A histidine sits on a helix of our target, next to a strand carrying two serines, with lysines and arginines nearby. The target is a DUF6998 domain-containing protein from Agrobacterium, possibly just one domain of it, and our binder is a 76-residue miniprotein.

The target sequence: MIGGPVTRHKLPEEIRALIHARNMLRNRFKHHDLSFTLDGNLVGDLGEAVAAELFGLKLVPTRAFKAVDAYDTENRSVQIKASGRGKTFAFTHSELCADRLIALIFDYENEEVEVVYDGEYRAAISRLPDTWDGQKSVSVHFLRTLKR

The starting binder: GLKYEYSDLDNWENWNQEQLKKFLREMIEELKENGTKDDIEEAAAVLLEYREDYPPEYHPYFDEAVRILKELAKQQ

Modelled complex:
């Protein structure tokens, strides 16, 4: 690979259409200070679909494994995280972690996705305690420092 | 680990100025006691990002917190 890996990717047409419609809503109703954020299950599904296409992942049924979203071409387990907000990612503690984390940020204005982190899962959560209840967040700033 | 969560700052619609000030004060105290230079620099960067989500009347609290964190980082 010449130079570093490409970290920004043009989104599939169907996803760009969804984002375009969201941006039109934000513009039409901008005086109400509404965000129209794509979040929750939708952004998660978009992230898994995009990551699978970009990296050749084999997605697993979500009800089967809560800590693993996919397997890559080298049969490493993968967790996929996606956000449209761009500041943090939330992690639930699991005794059995994925091998690899792929973290994506959707850029609604440019209709692109950024791969913020693709690396060892344990390195990404290295600032979190050994165990915790509920969710704890890791900043995008920290993840970017790991990728140098 | 450190005893604050950046995602609590997503509550801007439900927080008043006193709640934000309390969060920022507690974050700074935690970083003084237990934070590395990298932790402190991360906090300052993240606060600048969240500042942009808040109405202008909240910005001075973010700016003061960032100033304090930058000074603290120099002392590490």
């Amino acid at each position: 690979m010449i130079g570093g890996p490409v970290t920004r990717h043009k989104l599939p047409e169907e996803i760009r259409a969804l984002i375009h419609a969201r941006n039109m809503l934000r513009n039409r109703f901008k005086h109400h200070d509404l965000s129209f954020t794509l979040d929750g299950n939708l952004v998660g599904d978009l992230g898994e679909a995009v990551a699978a296409e970009l990296f050749g992942l084999k997605l697993v049924p979500t009800r089967a494994f809560k800590a693993v979203d996919a397997y890559d071409t080298e049969n490493r387990s993968v967790q996929i995280k996606a956000s449209g907000r761009g500041k943090t990612f939330a992690f639930t503690h699991s005794e059995l972690c994925a091998d690899r984390l792929i973290a994506l940020i959707f850029d609604y204005e440019n209709e692109e996705v950024e791969v913020v982190y693709d690396g060892e899962y344990r390195a990404a959560i290295s600032r979190l305690p050994d165990t915790w209840d509920g969710q704890k967040s890791v900043s995008v700033h920290f993840l970017r420092t790991l990728k140098r | 680990g450190l005893k604050y969560e950046y995602s609590d700052l997503d509550n801007w619609e439900n927080w008043n100025q006193e709640q934000l000030k309390k969060f920022l004060r507690e974050m700074i105290e935690e970083l003084k006691e237990n934070g590395t230079k990298d932790d402190i620099e991360e906090a300052a960067a993240v606060l600048l990002e969240y500042r942009e989500d808040y109405p202008p009347e909240y910005h001075p609290y973010f700016d003061e917190a960032v100033r304090i964190l930058k000074e603290l980082a120099k002392q590490q």

Every structure and every effect on binding here is computed, and none is measured in a laboratory. At each step we make substitutions in the best binder so far, which we call the reference, and compare the two.

## Step 1: D39E and E42Q

We begin on the binder's third helix, where D39 and E42 both form salt bridges with target R127. E42 also hydrogen-bonds to target S139 and rests against the histidine, H141. With D39E and E42Q, the predicted hold on the target loosens sharply. No reliable complex emerges. Neutralizing E42 may be the cost, but the accompanying change could also contribute.

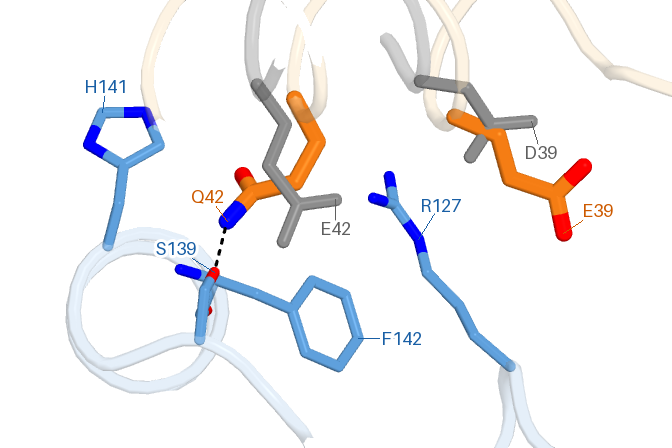
D39E and E42Q near target R127, S139, H141 and F142, with old side chains gray, new ones orange and target residues blue. Only one of the repeated predictions is pictured each time, with dashes for its possible hydrogen bonds; only those that persist from model to model count as bonds in the text.

## Step 2: E5D and S7G

Binder E5, in a loop, pairs with target K136 and hydrogen-bonds to target S137, including its backbone. S7, on the first helix, grazes target T88 and S137. Placed in the reference, E5D and S7G shift predicted binding favorably, so we keep both. D5 gives up K136 but retains the bonds to S137, G7 adds a backbone bond there, and binder Y50 gains contact with T88. Smaller residues may let this segment settle closer to the strand.

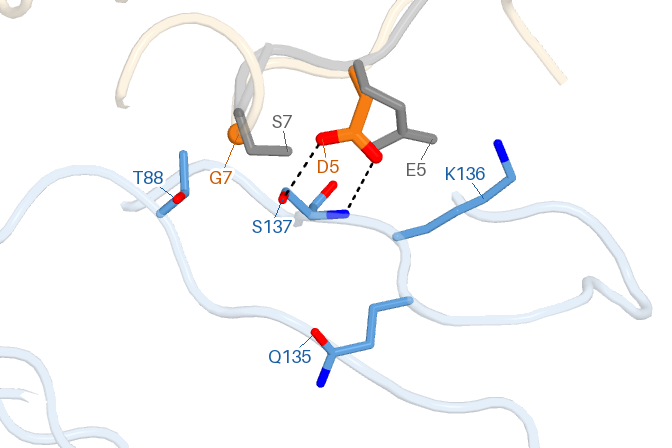
E5D and S7G beside target T88, Q135, K136 and S137.

## Step 3: Y6F and D10L

On the first helix, Y6 lies against target S139 and D10 against target R85. Carrying Y6F and D10L, the binder is predicted to bind worse than the reference. Both new side chains only brush the target. Removing a hydroxyl and a carboxylate probably suits this polar surface poorly, though we cannot separate the two effects.

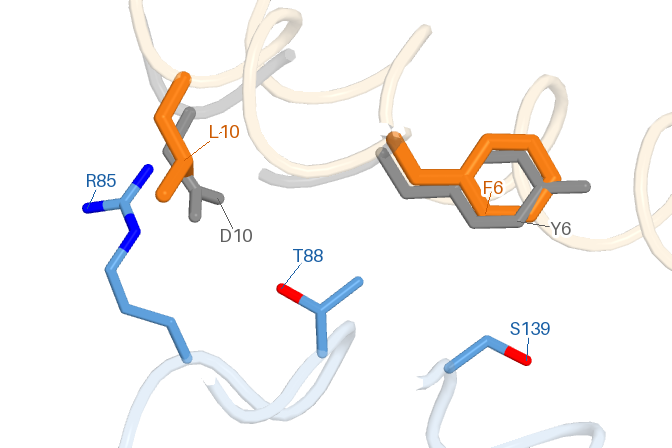
Y6F and D10L with target R85, T88 and S139.

## Step 4: V46I

V46, on the third helix, only just reaches target S139 and H141. We evaluate V46I, and it hurts predicted binding. Isoleucine presses on S139, but the binder loses its contacts from Y6 to S139, G7 to S137 and Y50 to T88. The extra carbon seems to prop the surfaces apart.

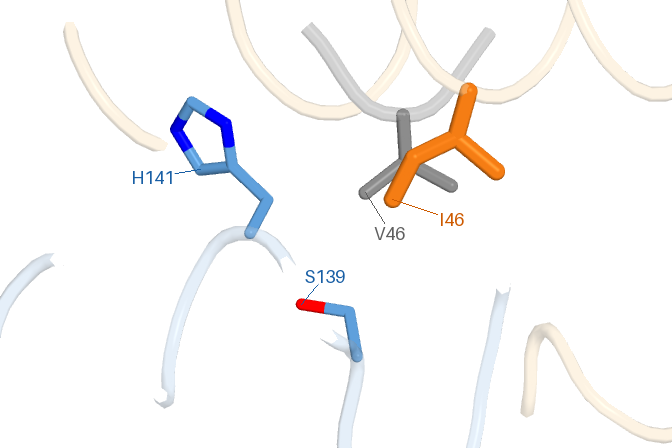
V46I next to target S139 and H141.

## Step 5: D5E and D53N

Binder D5 hydrogen-bonds to target S137, while D53, on the third helix, forms a salt bridge with target K87. For D5E with D53N, predicted affinity drops steeply. There is no trustworthy pose to inspect. Glutamate at position 5 was compatible with the starting complex, so suspicion falls on the lost charge at 53, without proof.

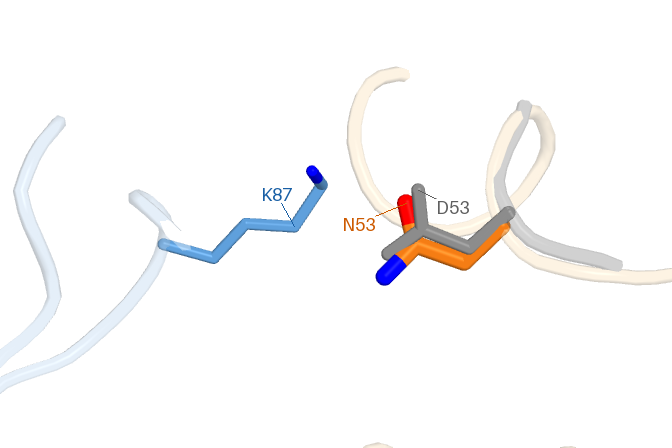
D53N near target K87, with the variant laid onto the earlier design's pose.

## Step 6: V46G

We return to V46 and its light contact with target S139 and H141. For this binder, V46G greatly hinders predicted binding. The placement on the target becomes uncertain. Glycine probably leaves a cavity and weakens the helix, so a residue with little direct contact can still matter.

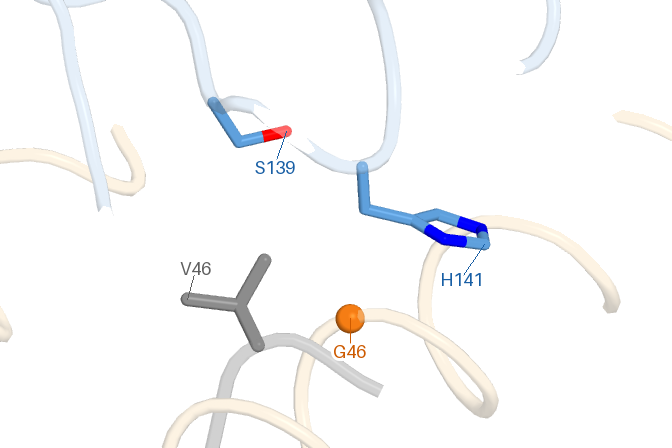
V46G beside target S139 and H141.

## Step 7: E13D and V46I

E13, on the first helix, skims target D33 and S35, as V46 does S139 and H141. With E13D and V46I, the modelled grip loosens. D13 has no stable partner, and I46 leans on both S139 and H141. The same contacts vanish as in step 4, which points again to crowding by isoleucine.

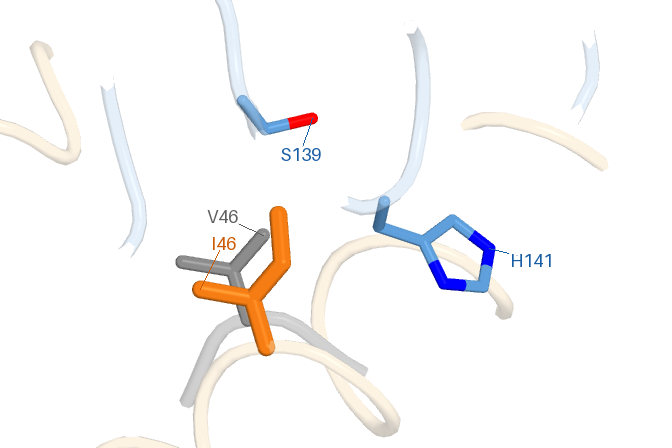
V46I against target S139 and H141.

## Step 8: D38E and E49R

On the third helix, D38 sits at the fringe of target R127, and E49 lies along target K87. Introduced into the reference, D38E and E49R shift predicted binding very unfavorably. We get no dependable complex. An arginine facing a lysine suggests charge repulsion, although E49R is not tested alone.

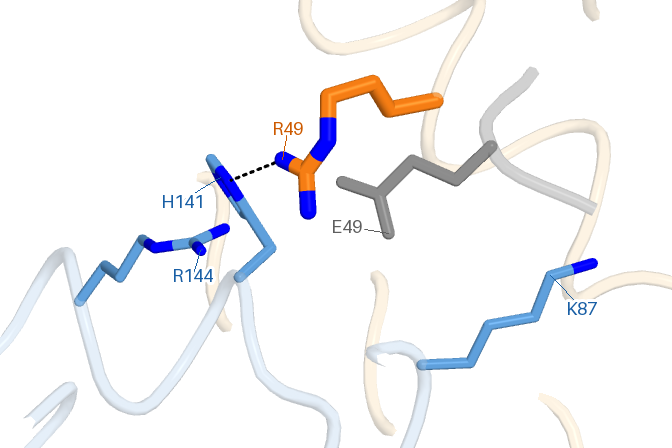
E49R among target K87, H141 and R144.

## Step 9: L9S and Y50F

Binder L9 makes no lasting contact with the target, while Y50 rests on target K87 and T88. Carrying L9S and Y50F, the design is expected to bind far worse than the reference. Its pose is unresolved, so contacts offer no explanation. Leucine may support the binder's own fold, or the tyrosine hydroxyl may matter.

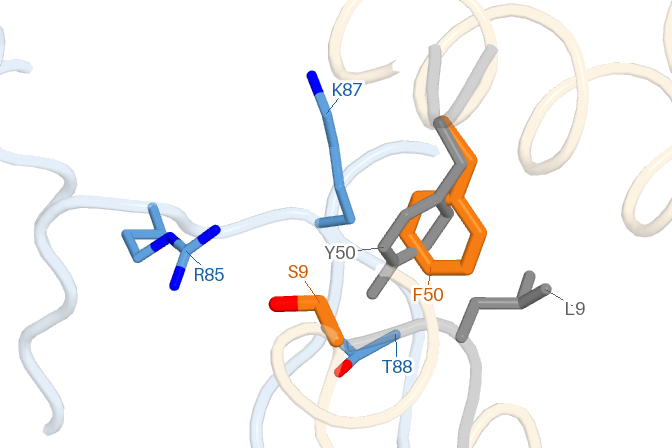
L9S and Y50F near target R85, K87 and T88.

## Step 10: A45V and E49F

On the third helix, A45 meets target H141 and E49 meets target K87. When we evaluate A45V with E49F, predicted binding suffers. Both new residues keep those partners, but the backbone bond from binder G7 to target S137 disappears. Added bulk may shift the binder, and phenylalanine offers the lysine no opposite charge.

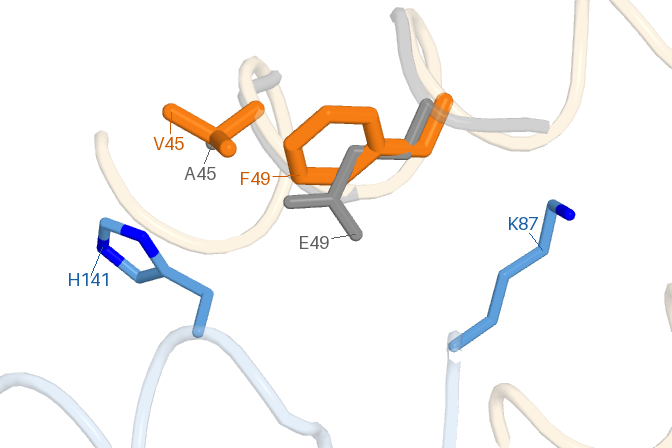
A45V and E49F facing target H141 and K87.

## Step 11: D10E and Y50F

Binder D10 touches target R85, and Y50 covers target K87 and T88. For D10E with Y50F, predicted affinity rises, and this pair joins the reference. E10 hydrogen-bonds to the backbone of K87 and T88 and to the T88 side chain. F50 keeps the ring's contacts, while G7 loses its bond to target S137.

Glutamate's longer reach is a plausible cause, though the pair shares the credit. The hydroxyl at 50 looks dispensable here, which makes L9S the likelier problem in step 9.

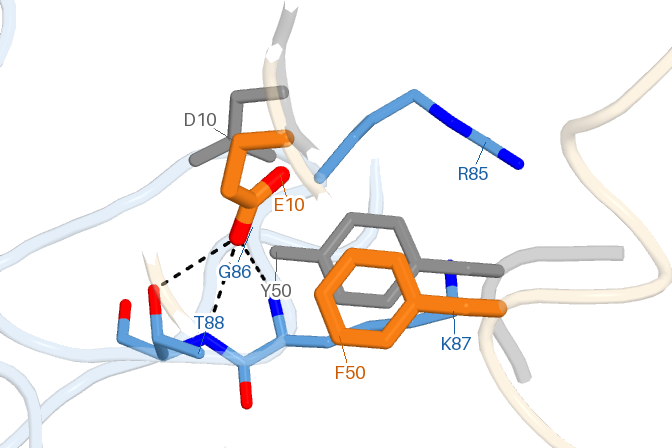
D10E and Y50F with target R85, G86, K87 and T88.

## Step 12: G1D and F50V

G1, at the binder's tip, grazes target P129, and F50 spans target K87 and T88. In this binder, G1D with F50V hinders predicted binding. D1 now rests on P129, and binder E10 and D53 gain contacts with target K87 and R85, respectively. But V50 misses T88, and Y6 leaves target S139. Valine may be too small to replace the ring.

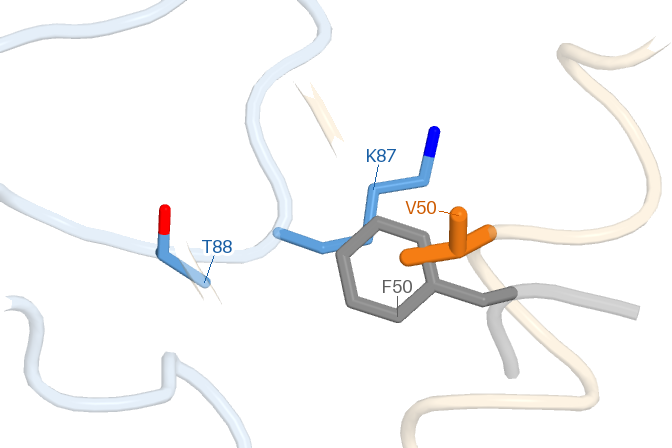
F50V beside target K87 and T88.

## Step 13: E10Q and V46A

Binder E10 hydrogen-bonds to target K87 and T88, and V46 lightly meets target S139 and H141. With E10Q and V46A, the computed hold weakens greatly. No convincing pose remains. Glutamine may accept those bonds less well, and alanine may leave a gap, as we suspected for glycine.

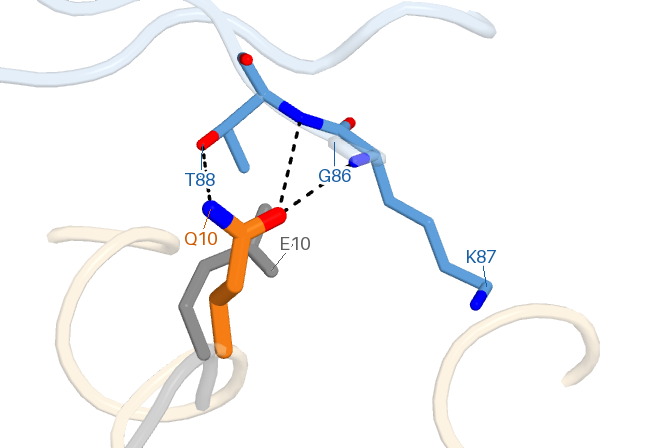
E10Q near target G86, K87 and T88.

## Step 14: Y6L and E42F

Binder Y6 leans on target S139, and E42 links target R127, S139 and H141. Put into the reference, Y6L and E42F move predicted binding strongly for the worse. The complex is too uncertain to read. Phenylalanine cannot supply the salt bridge or hydrogen bond of E42, a likely cost, though Y6L may add to it.

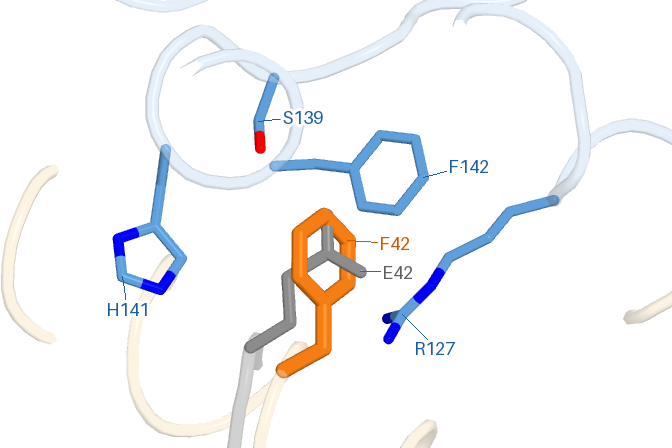
E42F among target R127, S139, H141 and F142.

## Step 15: D5K and Y6F

Binder D5 hydrogen-bonds to target S137 and touches K136, while Y6 contacts target S139. Carrying D5K and Y6F, the binder is modelled as binding much worse than the reference. Again we have no reliable pose. Lysine cannot accept hydrogen bonds as aspartate does and may repel K136, while Y6F also featured in an earlier setback.

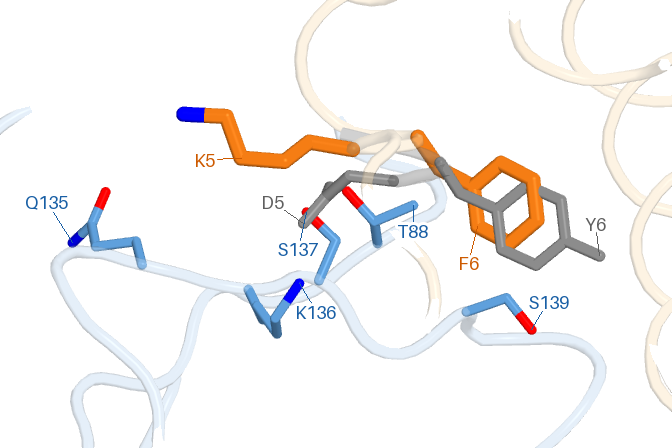
D5K and Y6F with target T88, Q135, K136, S137 and S139.

## Step 16: E13Q

In the current reference, E13 has no consistent partner on the target. We evaluate E13Q, and it neither helps nor hurts predicted binding appreciably. Glutamine finds no partner either, so this charge seems to matter little. The reference keeps E13.

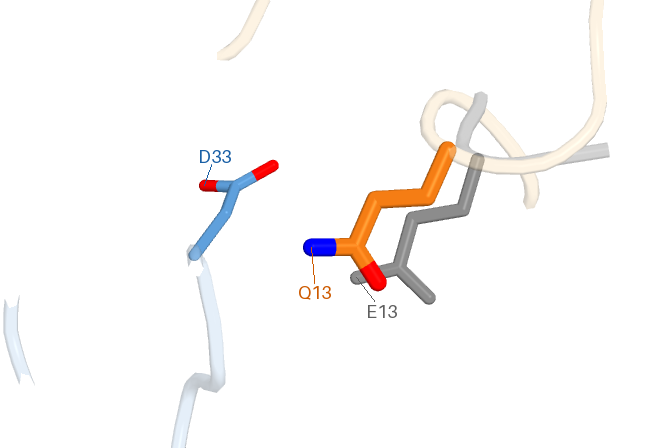
E13Q and target D33.

## Step 17: Y6Q and V46T

Binder Y6 rests on target S139, with V46 just touching S139 and H141. For Y6Q with V46T, expected affinity falls a long way. Q6 only skims target T88 and S139, although T46 contacts S139 and binder E42 packs against target R127. Losing the ring, or putting a hydroxyl in a snug nonpolar position, could outweigh those gains.

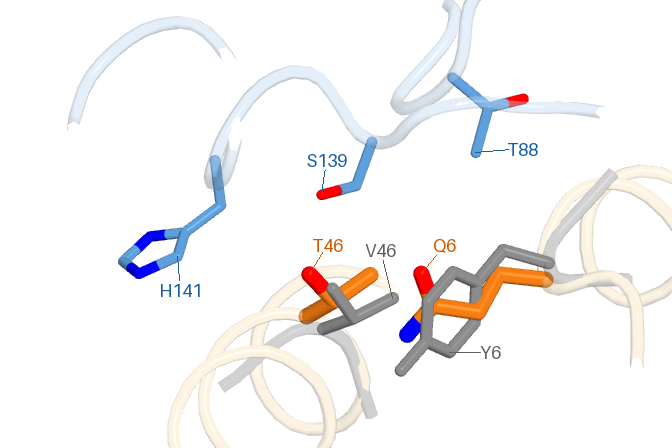
Y6Q and V46T near target T88, S139 and H141.

## Step 18: E49W and D53E

Binder E49 and D53 share target K87, the first by packing and the second through a salt bridge. For this binder, E49W with D53E badly hinders predicted binding. Yet W49 touches K87 and target V140, and E53 keeps the bridge. The contacts do not explain the loss, though tryptophan's bulk and missing charge are candidates.

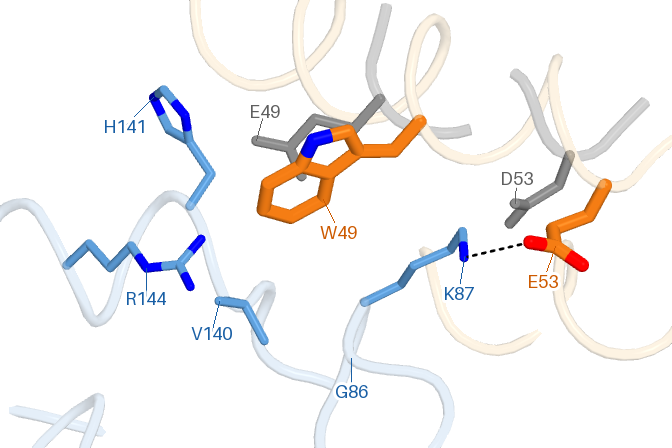
E49W and D53E with target G86, K87, V140, H141 and R144.

## Step 19: D39Y

Binder D39 forms a salt bridge with target R127. With D39Y, the predicted hold tightens, and we keep the substitution. Tyrosine packs against R127, while binder D5 loses its packing on target S137 but keeps the hydrogen bonds. An aromatic ring can lie favorably along an arginine, and with E42 still supplying a salt bridge, that may be worth more than a second acid.

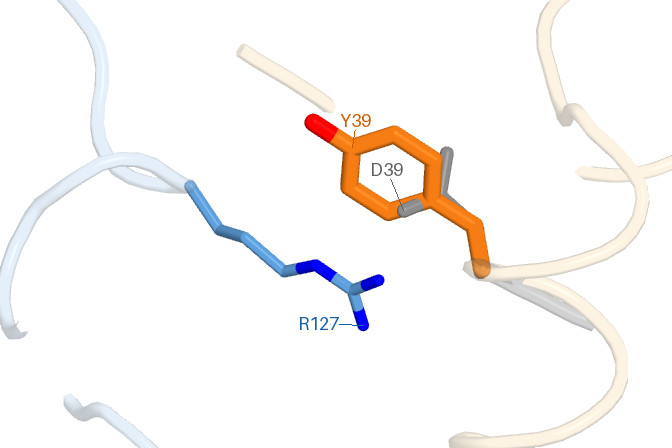
D39Y beside target R127.

## What this target wants

The best design overall comes from step 19 and carries E5D, S7G, D10E, D39Y and Y50F. It is predicted to bind far better than the starting binder, with a confidently modelled interface.

The final binder: GLKYDYGDLENWENWNQEQLKKFLREMIEELKENGTKDYIEEAAAVLLEFREDYPPEYHPYFDEAVRILKELAKQQ

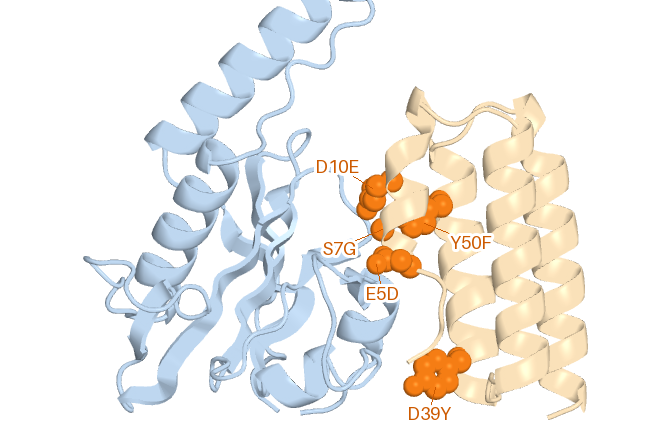
The whole final complex, with the target pale blue, the binder pale orange and side chains that differ from the start as orange spheres.

Near the binder's beginning, the predictions favor acids that reach the target's backbone: aspartate at 5 for S137, alongside glycine at 7, and glutamate at 10 for K87 and T88. Between them, they favor tyrosine at 6 against target S139.

On the third helix, they favor tyrosine at 39 against target R127 and glutamate at 42 linking R127, S139 and H141. Alanine at 45 meets H141, and valine at 46 appears to be the right size, since both isoleucine and glycine do worse. Around target K87, the preferred set is glutamate at 49, an aromatic ring at 50 and aspartate at 53.

The predictions argue against positive charges facing the target's lysines, removing the acids at 10, 42 or 53, adding bulk at 45, 46 or 49, and making L9 polar. Most of that evidence comes from paired substitutions, so it is firmest for positions 39 and 46, which we change alone. And a new contact is no guarantee of progress, because several designs gain one and are still predicted to bind worse.